Side-chain changes in a minibinder against a Syntrophomonadaceae nucleic acid-binding protein

The starting design was a 74-residue minibinder that laid its first strand along a strand of the target, a nucleic acid-binding protein from Syntrophomonadaceae, and rested its first helix on the adjoining sheet. All structures and outcomes here were predicted computationally, and none was tested by experiment.

Target sequence: MCDDQTRIYYQHLKQGELWLQYCLNCQEHTFYPRSHCPGCLDQQLEWRKSQGQGRVYSYSIIHVQSLADDDVPYIYSLVTLDEGVRLATRIVDCSPEAVHVDMGVEMVVRAINGQLMPVFKPVAGLKSQA

Starting binder: GLHYVSAYLAMKDKKKPLIFEAIVPEENAKIVEELFKYIIANGLSAKEAVEEMERLKEKFKKEGIPFSWTIREQ

Here is the predicted structure of the unmutated complex.
């Protein structure tokens, strides 16, 4: 964590919040904290809290079978947030049999290998919305 | 010992789901796992994914690492 933008991002994750940057010039959100918009190189980036809602764009169910008790499959996914950005992360609290393309998901912050990450779980009480 | 690494991949596009299966030594299983994550994160086509798996197979062959793998469509 070596720059101010990365520090701000992780400070929000510590509060359980996913924040995105919004380029005022391009009028679109971008992901991964930066000092300049990656599309137009303008410095007019504004922090905005994500609603934490998205849909599964693609997913993988990955099995690694080591010695017997270490075989725990997990779901790795590219999620499209309602704000329009995509991020690759895990789907949690979801059986491999339940995940599907376009599934509605919501963000939760978890520690993965000692680092806070936004991960996603199925939307509670709702399967998918028309 | 040898490990079994598999991935079921599904994408929003019209591509059919793909199933990869690989057998590799324990100390090299992480490399295969990371390749599967790379494939989905970057939206590789089936052809591109096969090319990456063949590149890894050639690398492991040069290093004397036993490695076998298969792909099928669902």
């Amino acid at each position: 964590m070596c720059d101010d933008q990365t520090r701000i991002y992780y400070q929000h994750l510590k509060q359980g919040e996913l924040w995105l940057q919004y380029c005022l010039n391009c009028q679109e959100h971008t992901f991964y904290p930066r000092s300049h918009c990656p599309g137009c190189l303008d410095q007019q980036l504004e922090w905005r809290k994500s609603q934490g809602q998205g849909r599964v764009y693609s997913y993988s169910i990955i099995h690694v079978q080591s010695l017997a008790d270490d075989d725990v499959p997990y779901i790795y996914s590219l999620v499209t947030l309602d704000e329009g950005v995509r991020l690759a992360t895990r789907i949690v609290d979801c059986s491999p049999e339940a995940v599907h393309v376009d599934m509605g998901v919501e963000m939760v912050v978890r520690a993965i290998n000692g680092q806070l990450m936004p991960v996603f779980k199925p939307v509670a009480g709702l399967k998918s919305q028309a | 010992g040898l490990h079994y690494v598999s991935a079921y991949l599904a994408m929003k596009d019209k591509k059919k789901p793909l199933i990869f299966e690989a057998i590799v030594p324990e100390e090299n299983a992480k490399i295969v796992e990371e390749l599967f994550k790379y494939i989905i994160a970057n939206g590789l086509s089936a052809k591109e994914a096969v090319e990456e798996m063949e590149r890894l197979k050639e690398k492991f062959k040069k290093e004397g690492i036993p490695f076998s793998w298969t792909i099928r469509e669902q």

Binder residues Tyr4, Ser6, Tyr8, Ala10 and Lys12 made backbone hydrogen bonds with target Gln65, His63, Ile61, Tyr59 and Tyr57, respectively. From the binder helix, Glu33, Lys37 and Ile40 covered a largely hydrophobic target patch that included Ile62, Val64, Tyr74 and Tyr76. Each design was made from the best one so far, called the template, beginning with this one.

1. D13L replaced binder Asp13, a strand residue that only grazed target Tyr57. The prediction was that binding went sharply down. The leucine found no lasting contact, and binder Lys37 now lay near the like-charged target Arg90. That repulsion may have contributed, but the local contacts did not explain so large a loss.

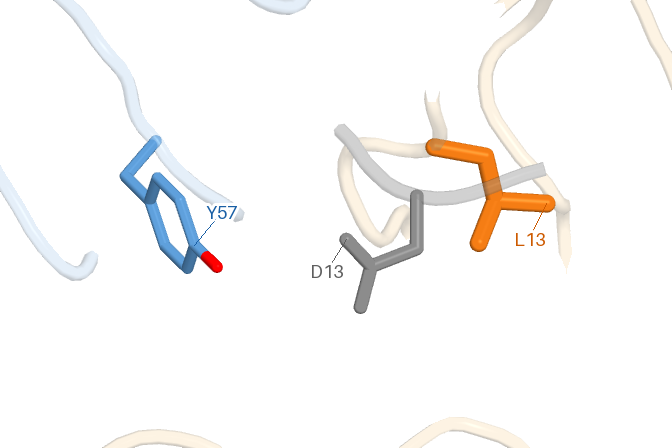
D13L beside target Tyr57, with the old side chain in gray, the new one in orange and the target in blue. Dashes in these pictures mark polar contacts in a single prediction; the text goes by what most predictions agree on, which may be fewer bonds.

2. H3E, Y4F, A10S and I40L came together. Binder His3 had touched target Gln65 and Ser66, Tyr4 and Ala10 had paired with Gln65 and Tyr59, and Ile40 had rested on Ser58, Tyr59, Ser60 and Tyr76. With these changes, the modelled interaction was badly undermined. The binder could no longer be placed reliably, and no single change could be blamed.

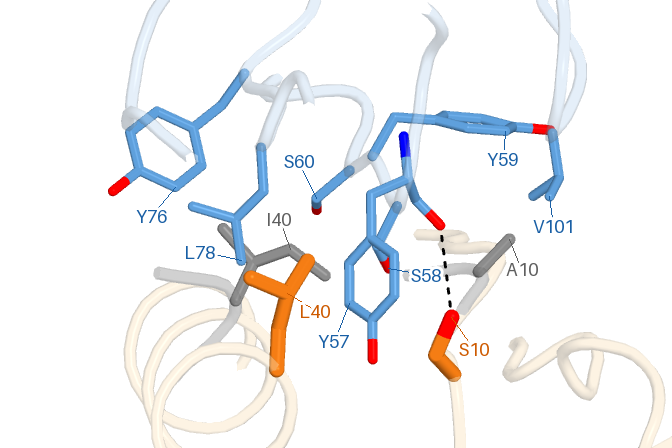
I40L and A10S, with target residues including Ser58, Tyr59, Ser60 and Tyr76.

3. E33G removed the side chain of binder Glu33, which had lain against target Val64 and Tyr74 and hydrogen-bonded to the latter. The computed verdict on this variant was strongly destabilizing for binding. No dependable arrangement of the complex emerged. Glycine probably cost both those contacts and some helix stability.

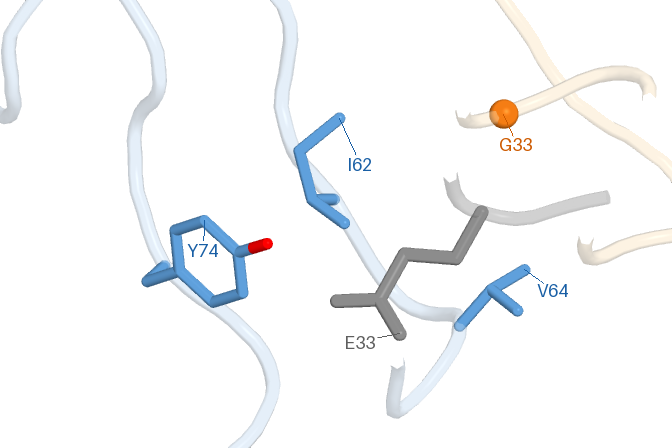
E33G with target Ile62, Val64 and Tyr74.

4. K12I was combined with E33V. Binder Lys12 had touched target Tyr57 and Val101 and formed a salt bridge with Asp102, while Glu33 had met Val64 and Tyr74. Predicted affinity after these changes was greatly reduced. Ile12 kept only Val101, Val33 touched Ile62, and the binder shifted, losing its pairing with target Gln65. Giving up polar interactions at two separate sites was a plausible cause.

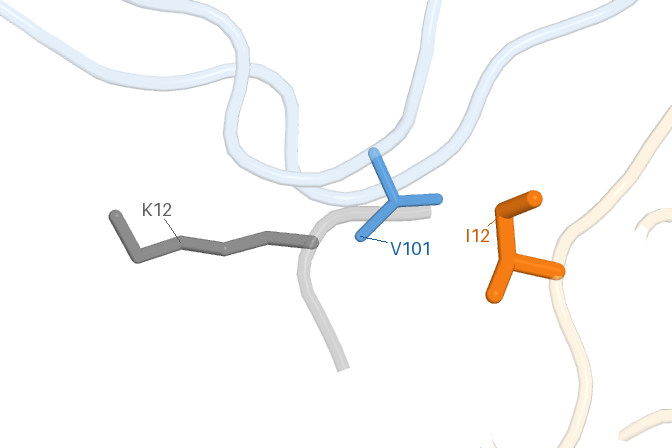
K12I near target Val101, with the old binder laid onto the new pose.

5. F36Y added a hydroxyl to binder Phe36, a helix residue in marginal contact with target Ile62. In the model, this seemed to hurt binding severely. The binder had no well-defined position afterwards. Perhaps the hydroxyl lacked room or a partner between helix and sheet, though the contacts could not establish that.

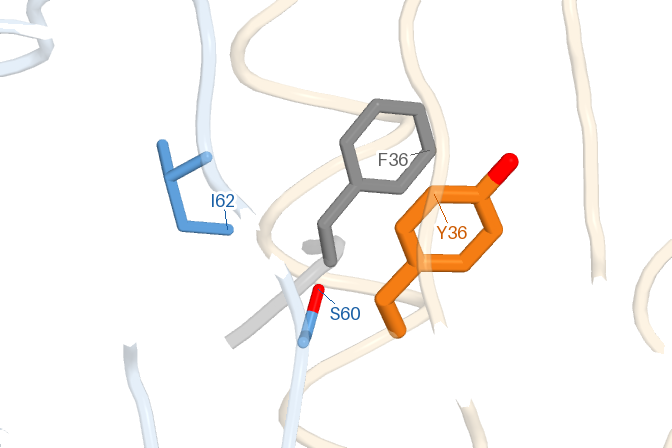
F36Y with target Ser60 and Ile62.

6. P17K replaced Pro17 in the binder's second strand, which had no persistent contact with the target. The change made predicted binding stronger, and this design became the template. Lys17 made no persistent contact either, but binder Phe36 now settled against target Ile62, and Ile40 reached Leu78. The benefit was probably indirect: proline lacks a backbone amide hydrogen and often distorts strands, so its removal may have steadied the fold.

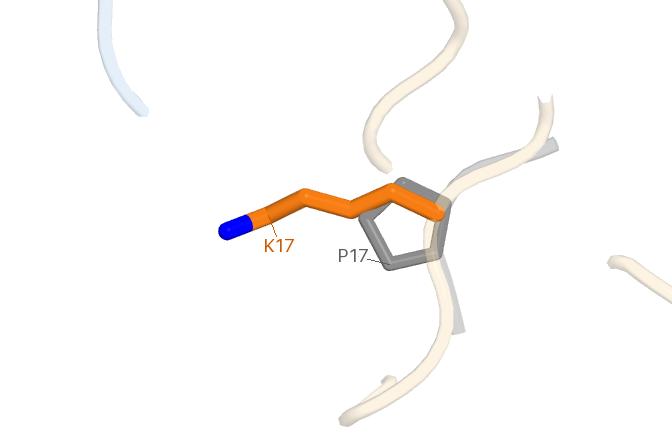
P17K, with no target residue near enough to be drawn.

7. Y8K replaced binder Tyr8, which had leaned on target Tyr59 and Ile61 and hydrogen-bonded through its backbone to Ser60 and Ile61. The computed call was that binding went down. The strand slipped by two residues, so that binder Ser6, Lys8 and Ala10 paired with target Gln65, His63 and Ile61. Because backbone pairing is largely indifferent to sequence, side chains help set the register, and lysine apparently held it less well.

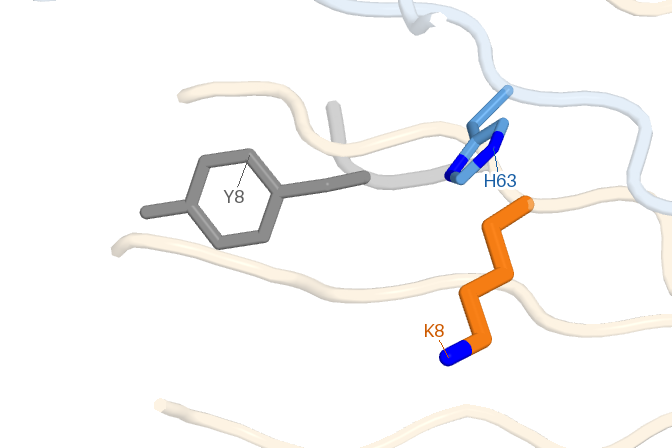
Y8K with target His63, the old binder superimposed on the new pose.

8. Y8F, L9V, M11Y and A41I were made at once. Binder Tyr8 had engaged target Tyr59 through Ile61, and Leu9 had touched Ser60. Met11 had only brushed Tyr57, Ser58 and Val101, as Ala41 had Tyr76, Leu78 and Ala88. Owing to this set, the predicted interaction was much weakened. Phe8 kept target Tyr59 but lost both backbone hydrogen bonds, and the other three made only glancing contacts. Binder Tyr4 also left target Gln65, so poorer strand pairing may have outweighed new contacts from binder Lys17 and Glu33.

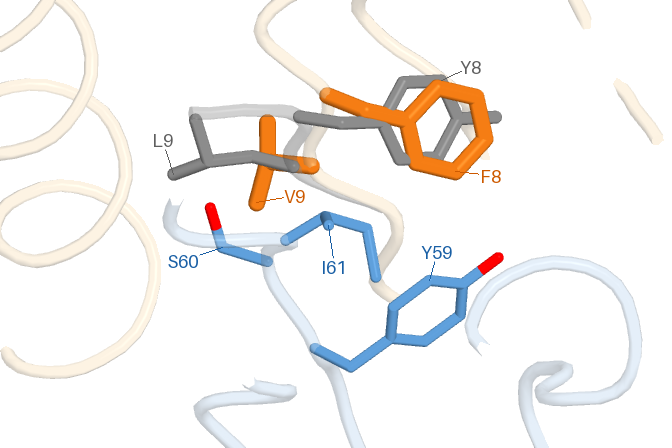
Y8F and L9V with target Tyr59, Ser60 and Ile61.

9. Y8T removed the binder ring that lay on target Tyr59 and Ile61. This variant was computed to be roughly neutral for binding, and the template stayed as it was. Thr8 lost the packing but kept the backbone bond to Ile61. Binder Tyr4 gained contact with target His63, while Phe36 left Ile62. The ring thus appeared dispensable, perhaps because threonine favors strands and preserved the register.

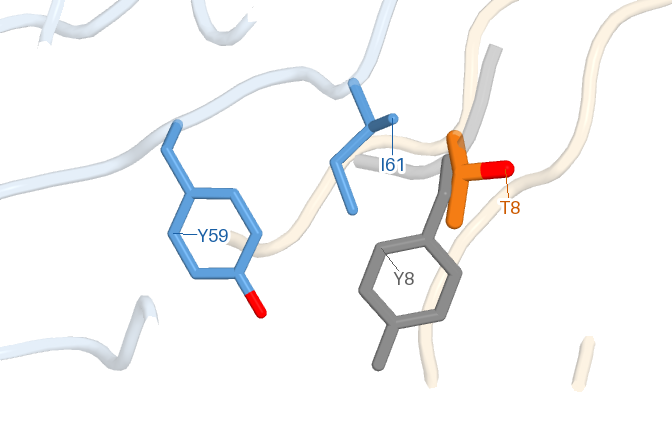
Y8T with target Tyr59 and Ile61.

10. G43W put tryptophan in place of binder Gly43, a loop residue just within reach of target Leu78. Expected affinity afterwards was far lower. Trp43 did lie against target Tyr57 and Leu78, but binder Ile40 lost Leu78 and Tyr4 lost its packing with Gln65. The bulky ring may have displaced better contacts, or the loop may have needed glycine's flexibility.

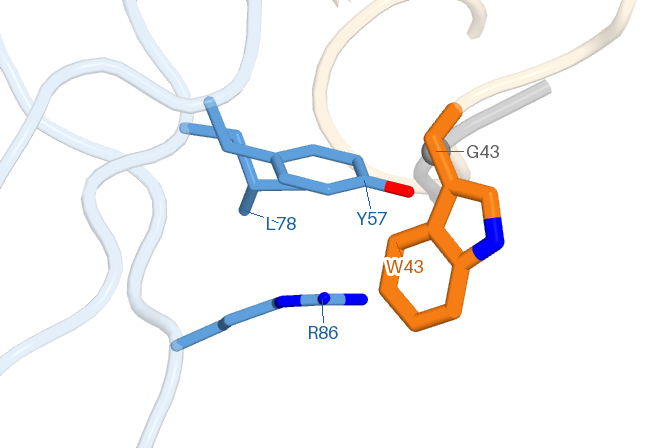
G43W with target Tyr57, Leu78 and Arg86.

11. L9A shortened binder Leu9, which had rested on target Ser60. This appeared to harm predicted binding considerably. Ala9 scarcely reached Tyr59 and Ser60, binder Tyr8 and Ile40 both lost target Tyr59, and Phe36 lost Ile62. Losses on both strand and helix suggested that the leucine had braced the two against the target.

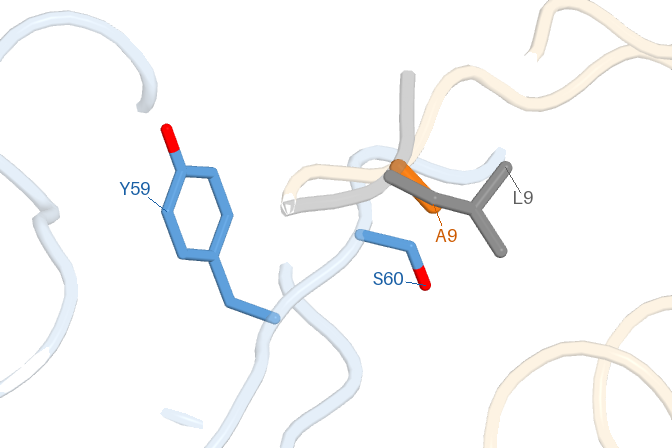
L9A with target Tyr59 and Ser60.

12. F36I and I40V made two binder helix residues smaller. Phe36 had touched target Ile62, and Ile40 had spanned Tyr59, Ser60, Tyr76, Ser77 and Leu78. The pair made modelled binding much weaker. Ile36 still reached Ile62, but Val40 kept only Tyr76, and binder Leu9 lost target Ser60. Thinner packing at position 40 was the likeliest cause, although neither change was tried alone.

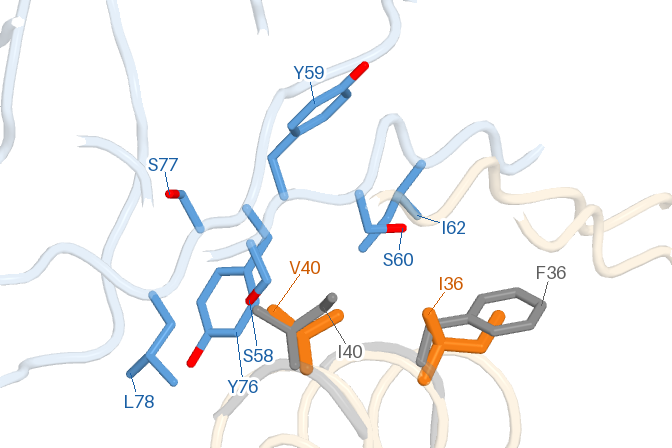
I40V and F36I, with target residues including Ser60, Ile62, Tyr76 and Leu78.

13. E33D was paired with A41M. Binder Glu33 had contacted target Val64 and Tyr74, whereas Ala41 had hardly reached Tyr76, Leu78 and Ala88. The prediction was that binding went up, and both changes joined P17K in the template. Asp33 touched target Ile62 and hydrogen-bonded to the backbone of His63 and Val64, while Met41 lay against Tyr76 and Ala88. Binder Lys17 gained target Val101 and Asp102, although Tyr4 let go of Gln65. The new hydrogen bonds, the fuller hydrophobic packing or both could have been responsible.

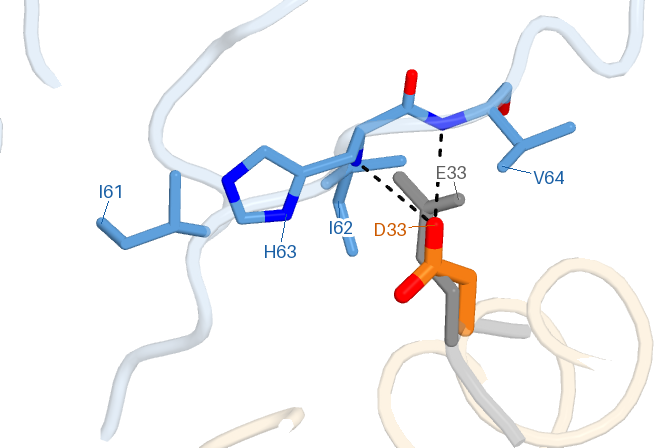
E33D with target Ile61, Ile62, His63 and Val64, the old binder laid onto the new pose.

14. M41I exchanged the binder methionine on target Tyr76 and Ala88 for a branched residue. Computed affinity after this change was greatly reduced. Ile41 only skimmed Tyr76. Binder Tyr8 regained target Ile61, but Met11 lost Ser58 and Lys12 came away from Tyr57. The site seemed to need methionine's reach and flexibility as well as its hydrophobicity.

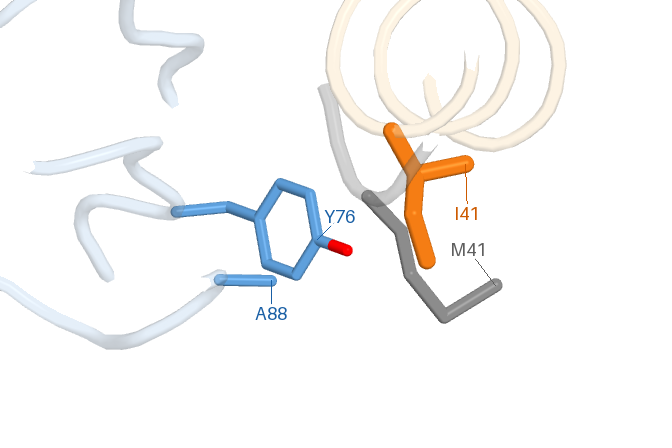
M41I with target Tyr76 and Ala88.

15. Y8L, M11W, K12L and D33L came as a set. Binder Tyr8 had bonded to target Ser60, Met11 had touched Ser58, Lys12 had engaged Tyr57, Val101 and Asp102, and Asp33 had held Ile62 through Val64. As a result of the changes, the predicted interaction was severely undermined. No trustworthy binding position remained. Leucine could supply neither the salt bridge nor the carboxylate's hydrogen bonds, which probably mattered, though the four effects could not be separated.

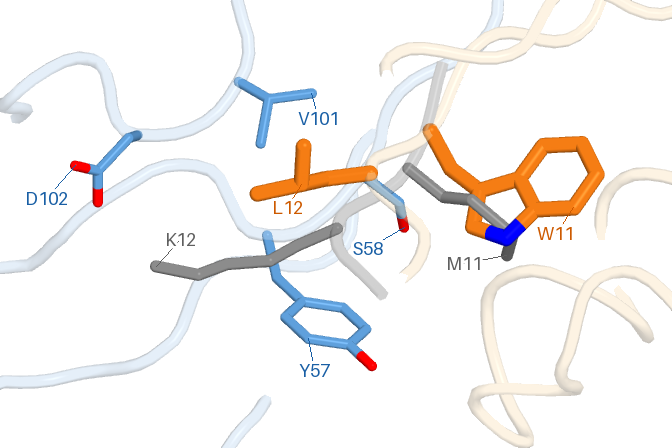
K12L and M11W with target Tyr57, Ser58, Val101 and Asp102.

16. K12R, A29Q, K30I and D33E were combined. Binder Lys12 had engaged target Tyr57, Val101 and Asp102. Lys30 had touched Val64, Ala29 had just grazed it, and Asp33 had held Ile62 through Val64. The computed verdict was stabilizing for binding, and this design became the template. Arg12 kept the Tyr57 contacts and the Asp102 salt bridge, Gln29 met Val64, and Ile30 covered Val64 and Ser66. Glu33 retained the aspartate's contacts and added packing and another hydrogen bond with His63. A closer fit around this target loop probably helped, but no one change could take the credit.

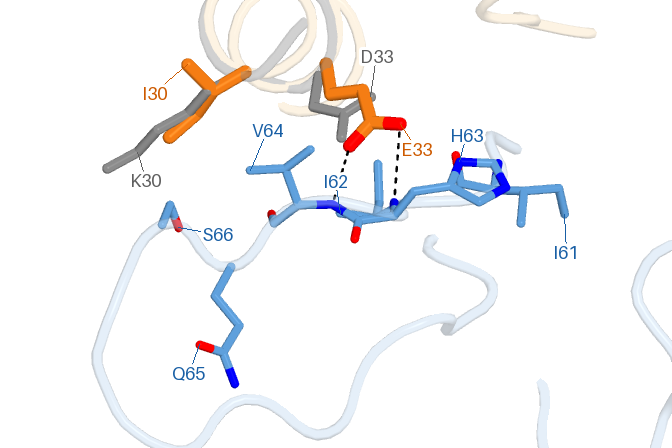
D33E and K30I with target residues Ile61 through Ser66.

Design 16 was the best overall, with a confidently modelled interface and predicted binding far better than at the start. It carried K12R, P17K, A29Q, K30I and A41M, with position 33 back to glutamate.

Final binder: GLHYVSAYLAMRDKKKKLIFEAIVPEENQIIVEELFKYIIMNGLSAKEAVEEMERLKEKFKKEGIPFSWTIREQ

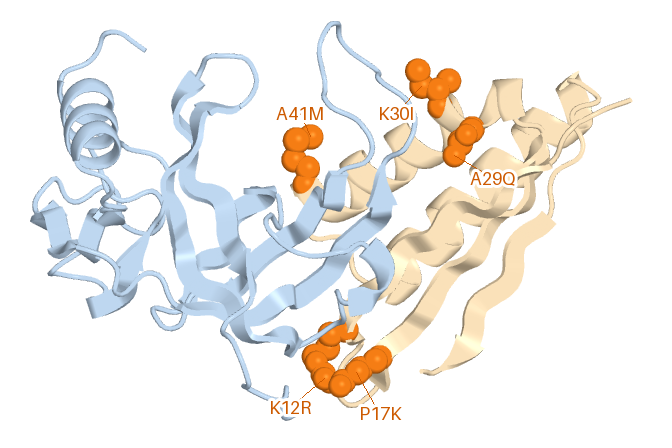
The whole final complex, with the target in pale blue, the binder in pale orange and side chains that differ from the start as orange spheres.

The predictions favored a binder strand paired with target Tyr57 and Tyr59 through positions 12 and 10, with lysine or arginine at 12 facing target Asp102. Pairing with target Gln65 was dispensable. They preferred tyrosine or threonine at binder position 8, leucine at 9, and lysine over proline at 17, where it eventually formed another salt bridge to Asp102. On the binder helix, they favored Phe36, Ile40 and the long Met41 against the target sheet, with Lys37 across target Ile62 and Tyr76. The target loop from His63 to Ser66 was best met by an acidic residue at binder position 33, accompanied by Gln29 and Ile30. The predictions argued against shrinking Leu9, or placing lysine at 8, leucine at 13, glycine at 33, tyrosine at 36, isoleucine at 41 or tryptophan at 43. On the weaker evidence of combined changes, they also disfavored replacing Ile40 or making positions 12 and 33 hydrophobic.